The target is a thioredoxin family protein from Microbulbifer, possibly one domain of it, and the binder is a nanobody. Each chain is numbered sequentially from its first residue.

Target sequence: MSSSDYWEPYSAERLETARSEGRAVLANMTAAWCITCLMNEKAVLSSTEVSDALERLNVVALKGDWTNQDPRISELLAKYGRTSVPLYLLYPADGGDAKILPQILSQDDLLQELENAVDSPLSTGVTQ

Starting nanobody: EVQLVESGGGLVQAGGSLRLSCVASGITNLEGLLAWYRQPPGNERDWVATIEMGLTVEADSVKGRFTVSRDNAKNTLYLQMNSLEPEDTATYYCWDGENNIWGQGTLVTVSS

Modelled complex:
């Protein structure tokens, strides 16, 4: 299986279904013209380490293609105070609030965030 | 108030070339994230090409045929369209991604 094949199309419905199943969700809002997005894809998201982690941790990976400015994706961007891509959101398995990940991704940091999103709400952006 | 004005559209035979221009009216400079989109008759608006800080990306359907560029001195965004095909027929729009501002469009018709 290609390491880049794990993305499902983003929709609010698919997000809610995954969350109701108790699964963490990695949401990737991107565009074909987005240079930062292309760099993150090549350097981090296409790696076998990330795909293996997503599979092992049962994380749903959703990709929103904003190349043509789909209004459903614009709505999500606006919800998080963004006017453009990239936007990376990590929804914890416990149903807590999404964590906004950095616009420039680090593989080691992403792998740690994926572990945290599955393990407990104390480690997934909820302040204690 | 800032307006974007496209020009250079028209009727051209297949295989021909056109250069589109986009100029901002008022004081605002065309900087940062800039793009061309097109809307074919009866279809949705499709991305064509983008320039951001001197780096460009073109849609696969126009790669090698269309070139986006910016002339800093003239505060103008260009789209050079070569080897035009009937499928390129559309209204072409300039988009300023920094301010989320669109032009009113310029019609390009490519005859067979």
């Amino acid at each position: 299986m290609s390491s880049s094949d794990y993305w499902e199309p983003y929709s609010a419905e698919r997000l809610e279904t995954a969350r109701s199943e108790g699964r963490a969700v990695l949401a990737n809002m991107t565009a074909a013209w987005c240079i930062t997005c292309l760099m993150n894809e090549k350097a981090v998201l296409s790696s076998t380490e990330v795909s293996d982690a997503l599979e092992r941790l049962n994380v749903v990976a959703l990709k929103g293609d904003w190349t043509n400015q789909d209004p459903r994706i614009s709505e999500l961007l606006a919800k998080y105070g963004r006017t453009s891509v990239p936007l990376y959101l990590l929804y914890p398995a416990d149903g807590g609030d999404a964590k906004i990940l950095p616009q420039i991704l680090s593989q080691d940091d992403l792998l740690q965030e994926l572990e945290n999103a599955v393990d407990s709400p104390l480690s997934t952006g909820v302040t204690q | 108030e800032v307006q974007l004005v496209e020009s250079g559209g028209g009727l051209v035979q297949a295989g021909g070339s056109l250069r589109l221009s986009c100029v901002a009216s008022g004081i605002t400079n065309l900087e940062g994230l800039l793009a061309w989109y097109r809307q074919p008759p009866g279809n949705e608006r499709d991305w064509v090409a983008t320039i951001e800080m001197g780096l460009t990306v073109e849609a696969d359907s126009v790669k090698g045929r269309f070139t986006v560029s910016r002339d800093n001195a003239k505060n103008t965004l260009y789209l050079q369209m070569n080897s035009l095909e009937p499928e390129d027929t559309a209204t072409y729009y300039c988009w300023d991604g920094e301010n989320n501002i669109w032009g009113q469009g310029t019609l390009v018709t490519v005859s067979s």

Every structure and every ranking below is a prediction model's view of the interface, not a laboratory measurement.

### Mutant 1: positions 33 and 55

The first mutant carried leucine 33 to tyrosine, in CDR1, and leucine 55 to phenylalanine, in CDR2. It ranked worse than the starting design, which remained the incumbent. Leu33 had lain against the target's Trp33 and Leu55 against the target's Ile35, and the aromatic replacements touched the same two residues. The listed contacts therefore do not explain the drop.

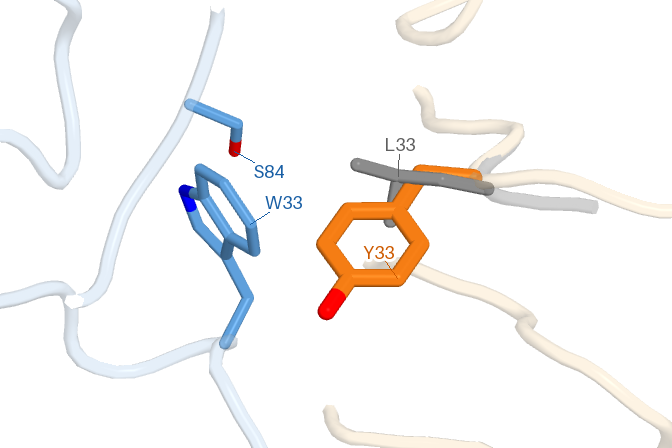
Leucine 33 to tyrosine near the target's Trp33 and Ser84, with the old side chain in gray, the new one in orange and target residues in blue. These views use one predicted model apiece and draw its polar contacts as dashes; the text counts only contacts that most of the models share.

### Mutant 2: positions 33 and 55

Here the mutations were leucine 33 to isoleucine and leucine 55 to aspartate. This mutant, too, was predicted to destabilize the complex, and the incumbent stood. Ile33 still rested on the target's Trp33, much as the similarly greasy Leu33 had. Asp55 still met the target's Ile35, but a negative charge is a poor partner for a hydrocarbon side chain, which may account for part of the loss.

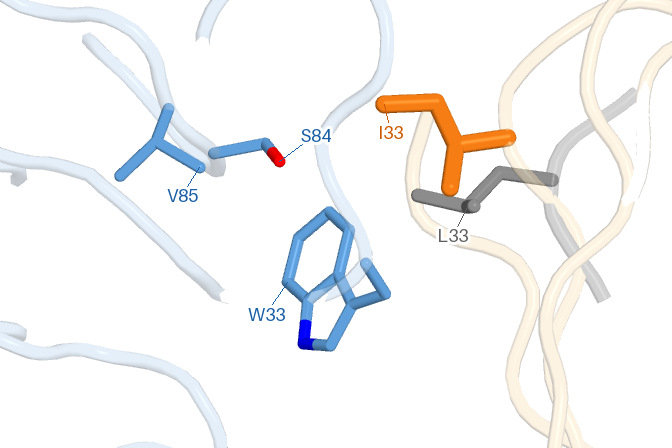
Leucine 33 to isoleucine, shown with the target's Trp33, Ser84 and Val85.

### Mutant 3: positions 50 and 57

Two CDR2 mutations were combined: threonine 50 to isoleucine and valine 57 to leucine. The mutant ranked far worse, and the incumbent was kept. In the incumbent, Thr50 touched the target's Trp33, while Val57 touched both Trp33 and Ile35. The model could not place the mutant reliably against the target, so there are no new contacts to compare and no way to divide the blame.

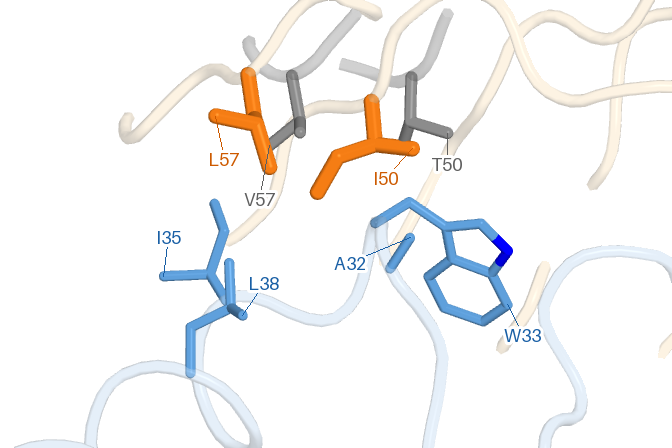
Threonine 50 to isoleucine and valine 57 to leucine, with the target's Ala32, Trp33, Ile35 and Leu38.

### Mutant 4: positions 33 and 50

Leucine 33 to glutamine was paired with threonine 50 to tyrosine. The pair was predicted to stabilize the complex, and the mutant became the incumbent, carrying Gln33 and Tyr50 forward. Leu33 had offered only greasy contact with the target's Trp33. The Gln33 side chain instead hydrogen-bonded to the target's Ser84 and to the backbone of Val85. Tyr50 kept Thr50's contact with Trp33 and added Ile35, while the binder's Trp95 gained contact with Ser84. A plausible reason is that glutamine's polar amide could form bonds leucine cannot, though the two mutations were not tested apart.

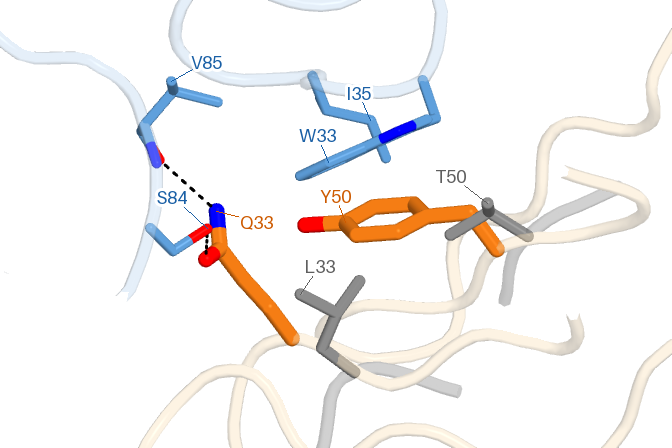
Leucine 33 to glutamine and threonine 50 to tyrosine, with the target's Trp33, Ile35, Ser84 and Val85.

### Mutant 5: positions 33 and 50

The same two positions changed again, glutamine 33 to tyrosine and tyrosine 50 to isoleucine. The mutant fell far below the incumbent, which was retained. At stake were Gln33's hydrogen bonds to the target's Ser84 and Val85 backbone, and Tyr50's contacts with Trp33 and Ile35. No trustworthy placement emerged for the mutant, so what replaced those contacts, if anything, is unknown.

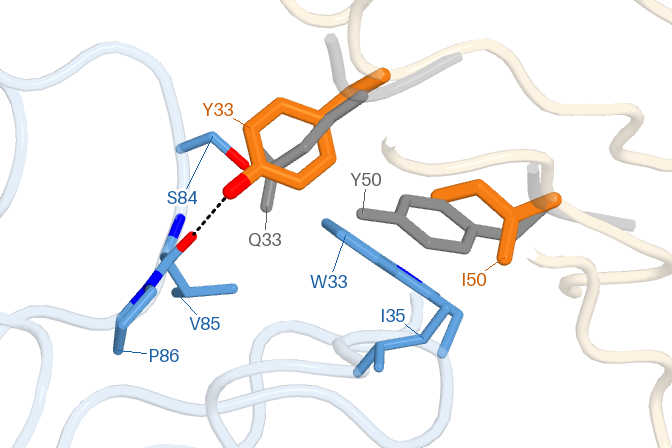
Glutamine 33 to tyrosine and tyrosine 50 to isoleucine, with the target's Trp33, Ile35, Ser84, Val85 and Pro86.

### Mutant 6: positions 95 and 97

Attention moved to CDR3, with tryptophan 95 to glutamine and glycine 97 to asparagine. The mutant ranked worse, leaving the incumbent in place. Trp95 had spread over the target's Trp33, Trp66, Gln69 and Ser84, whereas Gln95 only grazed Gln69. Gly97 had made a backbone hydrogen bond to Thr83; Asn97 instead touched Trp33 and hydrogen-bonded to Ser84. Gln33 also lost its bond to the Val85 backbone, and framework Tyr37 its bond to Gln69. Probably the smaller, polar Gln95 could not replace the broad aromatic surface of tryptophan.

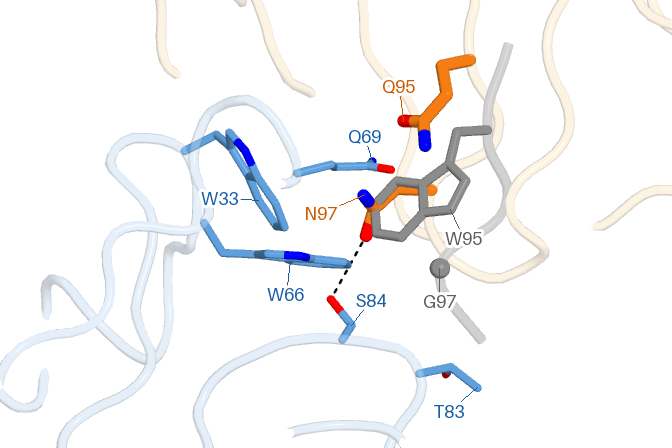
Tryptophan 95 to glutamine and glycine 97 to asparagine, with the target's Trp33, Trp66, Gln69, Thr83 and Ser84.

### Mutant 7: positions 50 and 52

In CDR2, tyrosine 50 to isoleucine was joined by glutamate 52 to serine. The predicted destabilization was large, and the incumbent was unchanged. Ile50 kept Tyr50's contact with the target's Trp33 but lost the one with Ile35, perhaps because it is smaller than tyrosine. At position 52, both the old glutamate and the new serine made only marginal contact with Ile35. Gln33's hydrogen bond to the Val85 backbone also disappeared. These modest changes do not fully explain so large a drop.

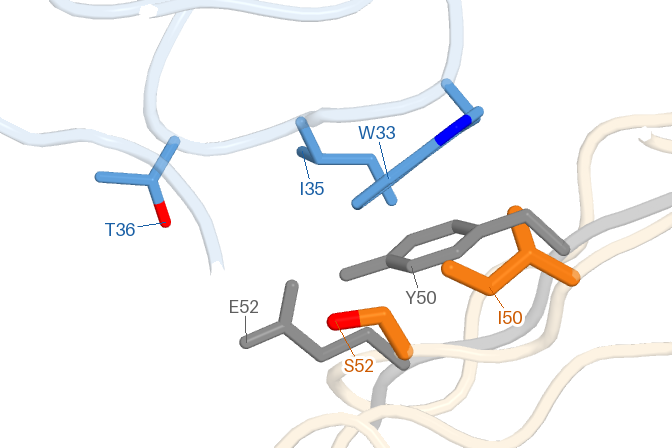
Tyrosine 50 to isoleucine and glutamate 52 to serine, with the target's Trp33, Ile35 and Thr36.

### Mutant 8: positions 50 and 97

Tyrosine 50 to threonine, which restored the starting residue, came with glycine 97 to leucine. This mutant ranked far worse, and the incumbent was not replaced. Thr50 touched the target's Trp33 but not Ile35. Leu97 reached Trp33 and Ser84, yet Gly97's backbone hydrogen bond to Thr83 was gone. Gln33 now lay against Trp33 and lost both of its hydrogen bonds, to Ser84 and to the Val85 backbone. One possibility is that leucine's bulk, where glycine has no side chain, disturbed this polar network.

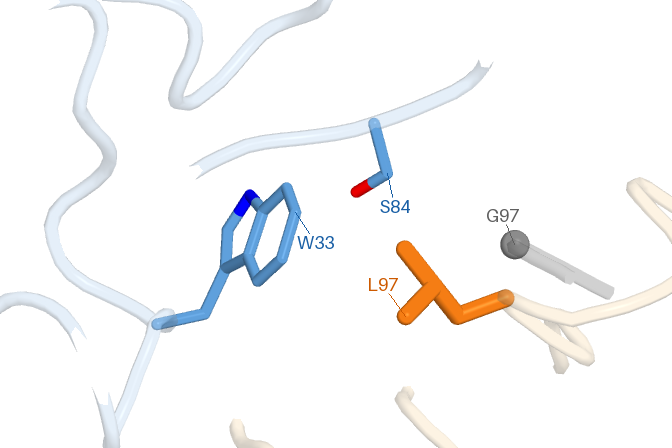
Glycine 97 to leucine, shown with the target's Trp33 and Ser84.

### Mutant 9: positions 33 and 52

The next pair was glutamine 33 to tyrosine and glutamate 52 to tryptophan. It, too, ranked far worse, and the incumbent carried on. Gln33 had been hydrogen-bonded to the target's Ser84 and the Val85 backbone, while Glu52 had met Ile35 only lightly. The model again gave no dependable placement, so the contacts cannot show which of the two large aromatic replacements did the harm.

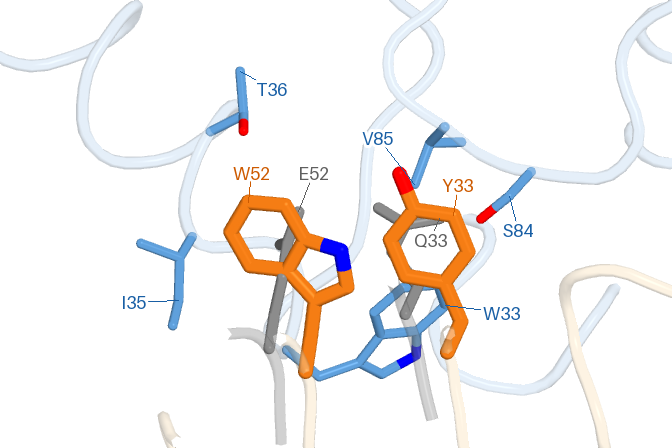
Glutamine 33 to tyrosine and glutamate 52 to tryptophan, with the target's Trp33, Ile35, Thr36, Ser84 and Val85.

### Mutant 10: positions 55 and 100

Leucine 55 to glycine, in CDR2, was combined with asparagine 100 to lysine, in CDR3. The mutant was predicted to destabilize the complex, so the incumbent held. Gly55 hardly met the target's Ile35, as might be expected of a residue with no side chain. Lys100 touched Thr83, just as Asn100 had. Elsewhere, the binder's Asp46 gained a hydrogen bond to Asn68 and Glu52 gained contact with Ile35, but Trp95 lost Ser84.

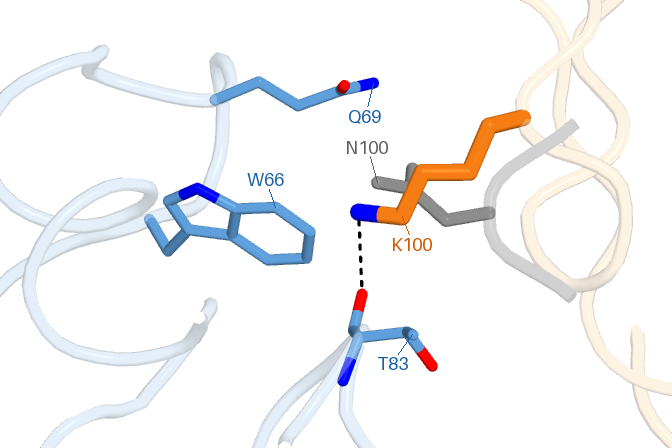
Asparagine 100 to lysine, shown with the target's Trp66, Gln69 and Thr83.

### Mutant 11: positions 50 and 100

Tyrosine 50 to threonine returned, this time with asparagine 100 to aspartate. The mutant ranked better and became the new incumbent, carrying Gln33, Thr50 and Asp100. Thr50 kept the target's Trp33 and gave up Ile35, but Glu52 now covered Ile35 and its side chain hydrogen-bonded to that residue's backbone. Gln33 added contact with Trp33. Asp100 touched Thr83, as Asn100 had, so its new negative charge has no visible partner in the contacts. The gains at Gln33 and Glu52 may explain the improvement, but neither mutation can claim it alone.

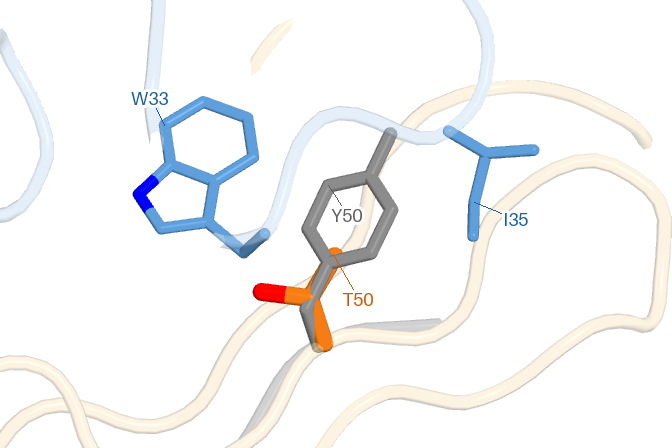
Tyrosine 50 to threonine, shown with the target's Trp33 and Ile35.

### Mutant 12: positions 53 and 55

Two CDR2 neighbors of Glu52 changed: methionine 53 to glycine and leucine 55 to isoleucine. The mutant ranked far worse, and the incumbent remained. Met53 had covered the target's Ile35 and Met39, while Gly53 held no lasting contact. Ile55 still touched Ile35, as Leu55 had. Glu52 also lost a hydrogen bond to Thr36. The likeliest inference is that glycine, lacking a side chain, left greasy target surface uncovered.

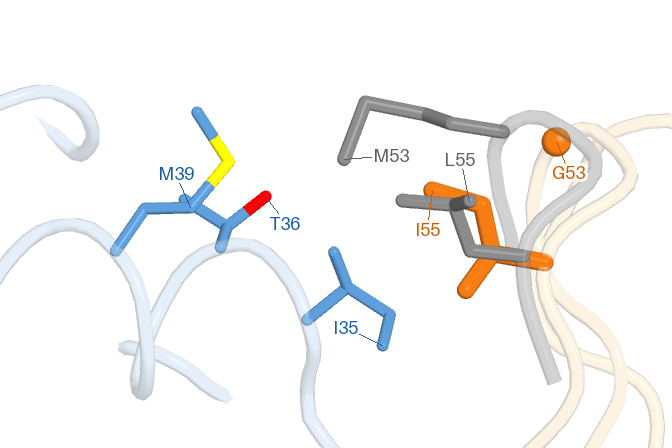
Methionine 53 to glycine and leucine 55 to isoleucine, with the target's Ile35, Thr36 and Met39.

### Mutant 13: positions 50 and 95

Threonine 50 to serine was paired with tryptophan 95 to lysine. A large predicted loss followed, and the incumbent was kept. Ser50 only skimmed the target's Trp33. Lys95 gave up Trp95's contacts with Trp33, Trp66 and Ser84, keeping a slight touch on Gln69. Both Gln33 hydrogen bonds vanished, as did Glu52's bond to the Ile35 backbone. Lysine's charged, ringless chain was probably a poor stand-in for tryptophan, though serine may have contributed.

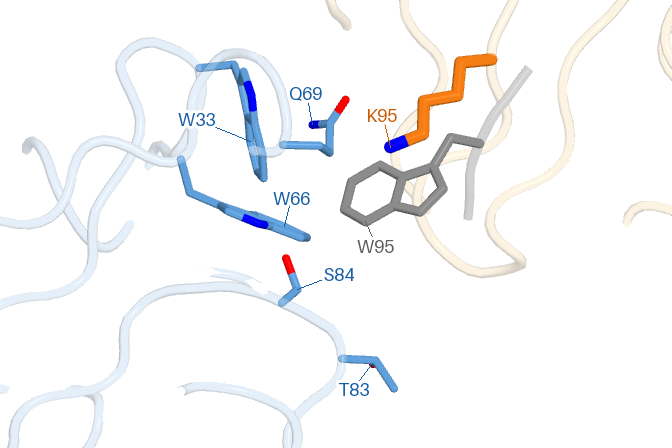
Tryptophan 95 to lysine, with the target's Trp33, Trp66, Gln69, Thr83 and Ser84.

### Mutant 14: positions 57 and 100

Two conservative mutations came together, valine 57 to isoleucine and aspartate 100 to glutamate. The mutant nevertheless ranked worse, and the incumbent stood. Ile57 touched the target's Trp33 and Ile35, as Val57 had, and Glu100 touched Thr83, as Asp100 had. The only listed loss was Trp95's contact with Ser84. Each new side chain was slightly longer, but the contacts do not show that this was the cause.

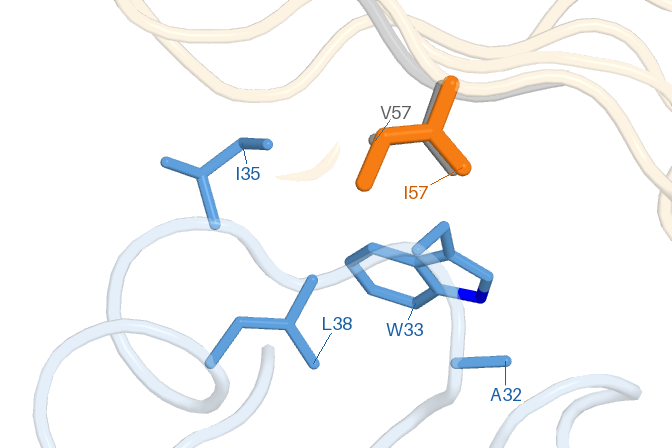
Valine 57 to isoleucine, with the target's Ala32, Trp33, Ile35 and Leu38.

### Mutant 15: positions 33 and 53

Glutamine 33 to asparagine was joined by methionine 53 to glycine. This mutant ranked far worse, so nothing was carried forward. Asn33 still lay against the target's Trp33 but made neither of Gln33's hydrogen bonds, to Ser84 and the Val85 backbone, perhaps because its side chain is shorter. Gly53 lost Met53's contacts with Ile35 and Met39. Glu52 also lost its contact with Ile35 and its bonds to the Ile35 backbone and Thr36.

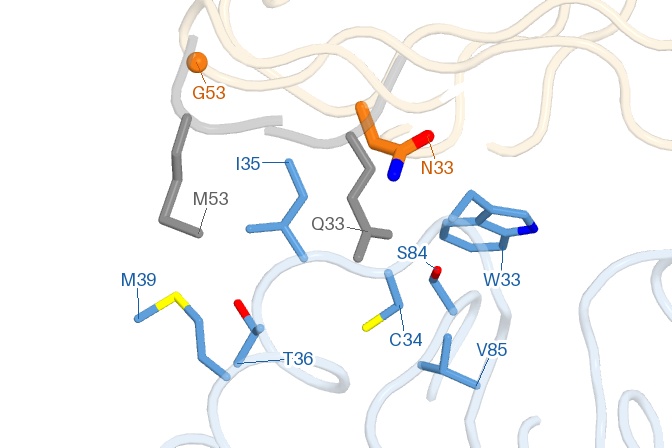
Glutamine 33 to asparagine and methionine 53 to glycine, with the target's Trp33, Ile35, Met39, Ser84 and Val85 among the residues drawn.

### Mutant 16: positions 52 and 55

Glutamate 52 to aspartate accompanied leucine 55 to arginine. The complex was predicted to be strongly destabilized, and the incumbent survived. Glu52 had covered the target's Ile35 and hydrogen-bonded to its backbone and to Thr36; Asp52, with the same charge on a shorter chain, barely reached Ile35. Arg55 did touch Ile35, though a positive charge suits that greasy residue poorly. Met53 lost Ile35 and Trp95 lost Ser84.

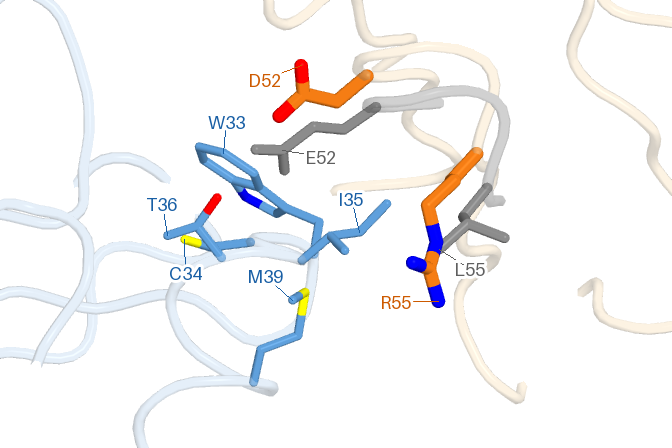
Glutamate 52 to aspartate and leucine 55 to arginine, with the target's Trp33, Cys34, Ile35, Thr36 and Met39.

### Mutant 17: positions 33 and 100

Glutamine 33 to threonine was combined with aspartate 100 to asparagine, the residue the starting design had there. The mutant ranked far worse and was set aside. Thr33 kept contact with the target's Trp33 but made neither of Gln33's hydrogen bonds, a loss consistent with its shorter side chain. Asn100 lost Thr83 and just brushed Gln69. Glu52's bond to Thr36 and the backbone hydrogen bond from Glu98 to Thr83 were also lost.

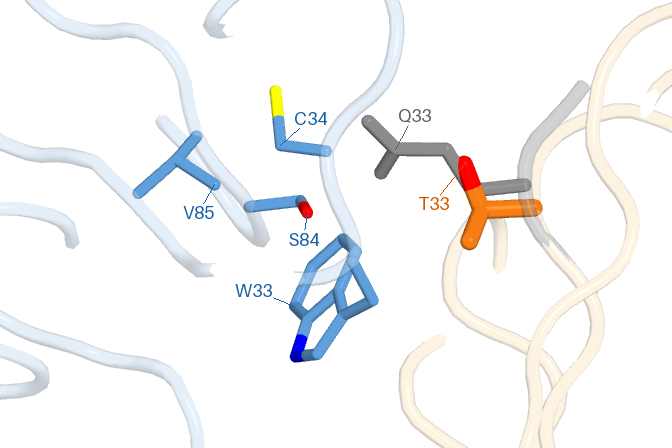
Glutamine 33 to threonine, with the target's Trp33, Cys34, Ser84 and Val85.

### Mutant 18: positions 52 and 99

Glutamate 52 to leucine was paired with asparagine 99 to arginine, in CDR3. It ranked far worse, and the incumbent was again retained. Leu52 had only faint contact with the target's Ile35 and made none of Glu52's hydrogen bonds, as expected of a side chain without polar groups. Asn99 had only brushed Thr83, and Arg99 found no stable partner. Gln33 lost both of its hydrogen bonds, and Met53 lost Ile35.

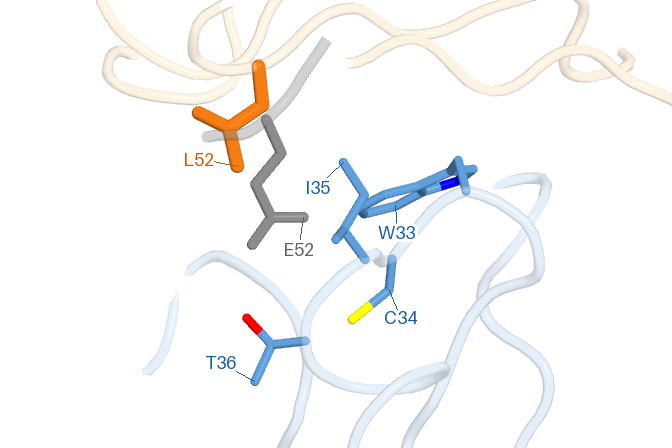
Glutamate 52 to leucine, with the target's Trp33, Cys34, Ile35 and Thr36.

### The best design and what this target wants

The overall best was mutant 11, predicted to be far more stable in complex than the starting design. Because Thr50 had been restored, it differed from the start only by leucine 33 to glutamine and asparagine 100 to aspartate.

Best design: EVQLVESGGGLVQAGGSLRLSCVASGITNLEGQLAWYRQPPGNERDWVATIEMGLTVEADSVKGRFTVSRDNAKNTLYLQMNSLEPEDTATYYCWDGENDIWGQGTLVTVSS

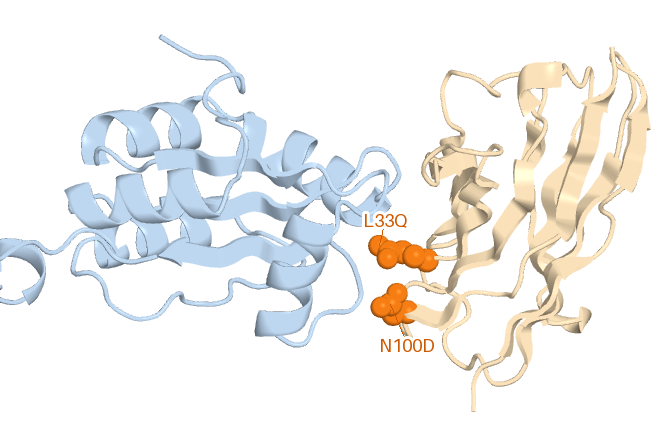
The whole final complex, with the target in pale blue, the binder in pale orange and the side chains that differ from the start as orange spheres.

The predictions favored a binder that covered the target's Trp33 and Ile35 with fitted, mostly greasy or aromatic side chains and hydrogen-bonded around them. Nearly every mutant changed two positions, so these lessons describe patterns, not isolated effects.

In CDR1, position 33 favored glutamine, whose side chain bonded to Ser84 and the Val85 backbone. Tyrosine, isoleucine, asparagine and threonine all appeared in mutants that ranked worse, so polarity alone was not enough.

In CDR2, position 50 accepted threonine or tyrosine in successful mutants; isoleucine appeared only in large losses, and serine in one. Position 52 favored glutamate once it engaged Ile35 and Thr36, and even aspartate did not preserve those contacts. Methionine 53 supplied greasy cover that glycine could not. Leucine 55 outlasted every replacement, including charged, smaller and aromatic ones, and valine 57 was best left alone.

In CDR3, position 95 called for tryptophan's broad ring, not glutamine or lysine. Glycine 97 was best kept free of a side chain. Aspartate 100 belonged to the best design, but its own contribution remains unproven. The framework's Tyr37 and Trp47, never mutated, also met the target, around Trp33, Thr67, Asn68 and Gln69, and are sensible to preserve.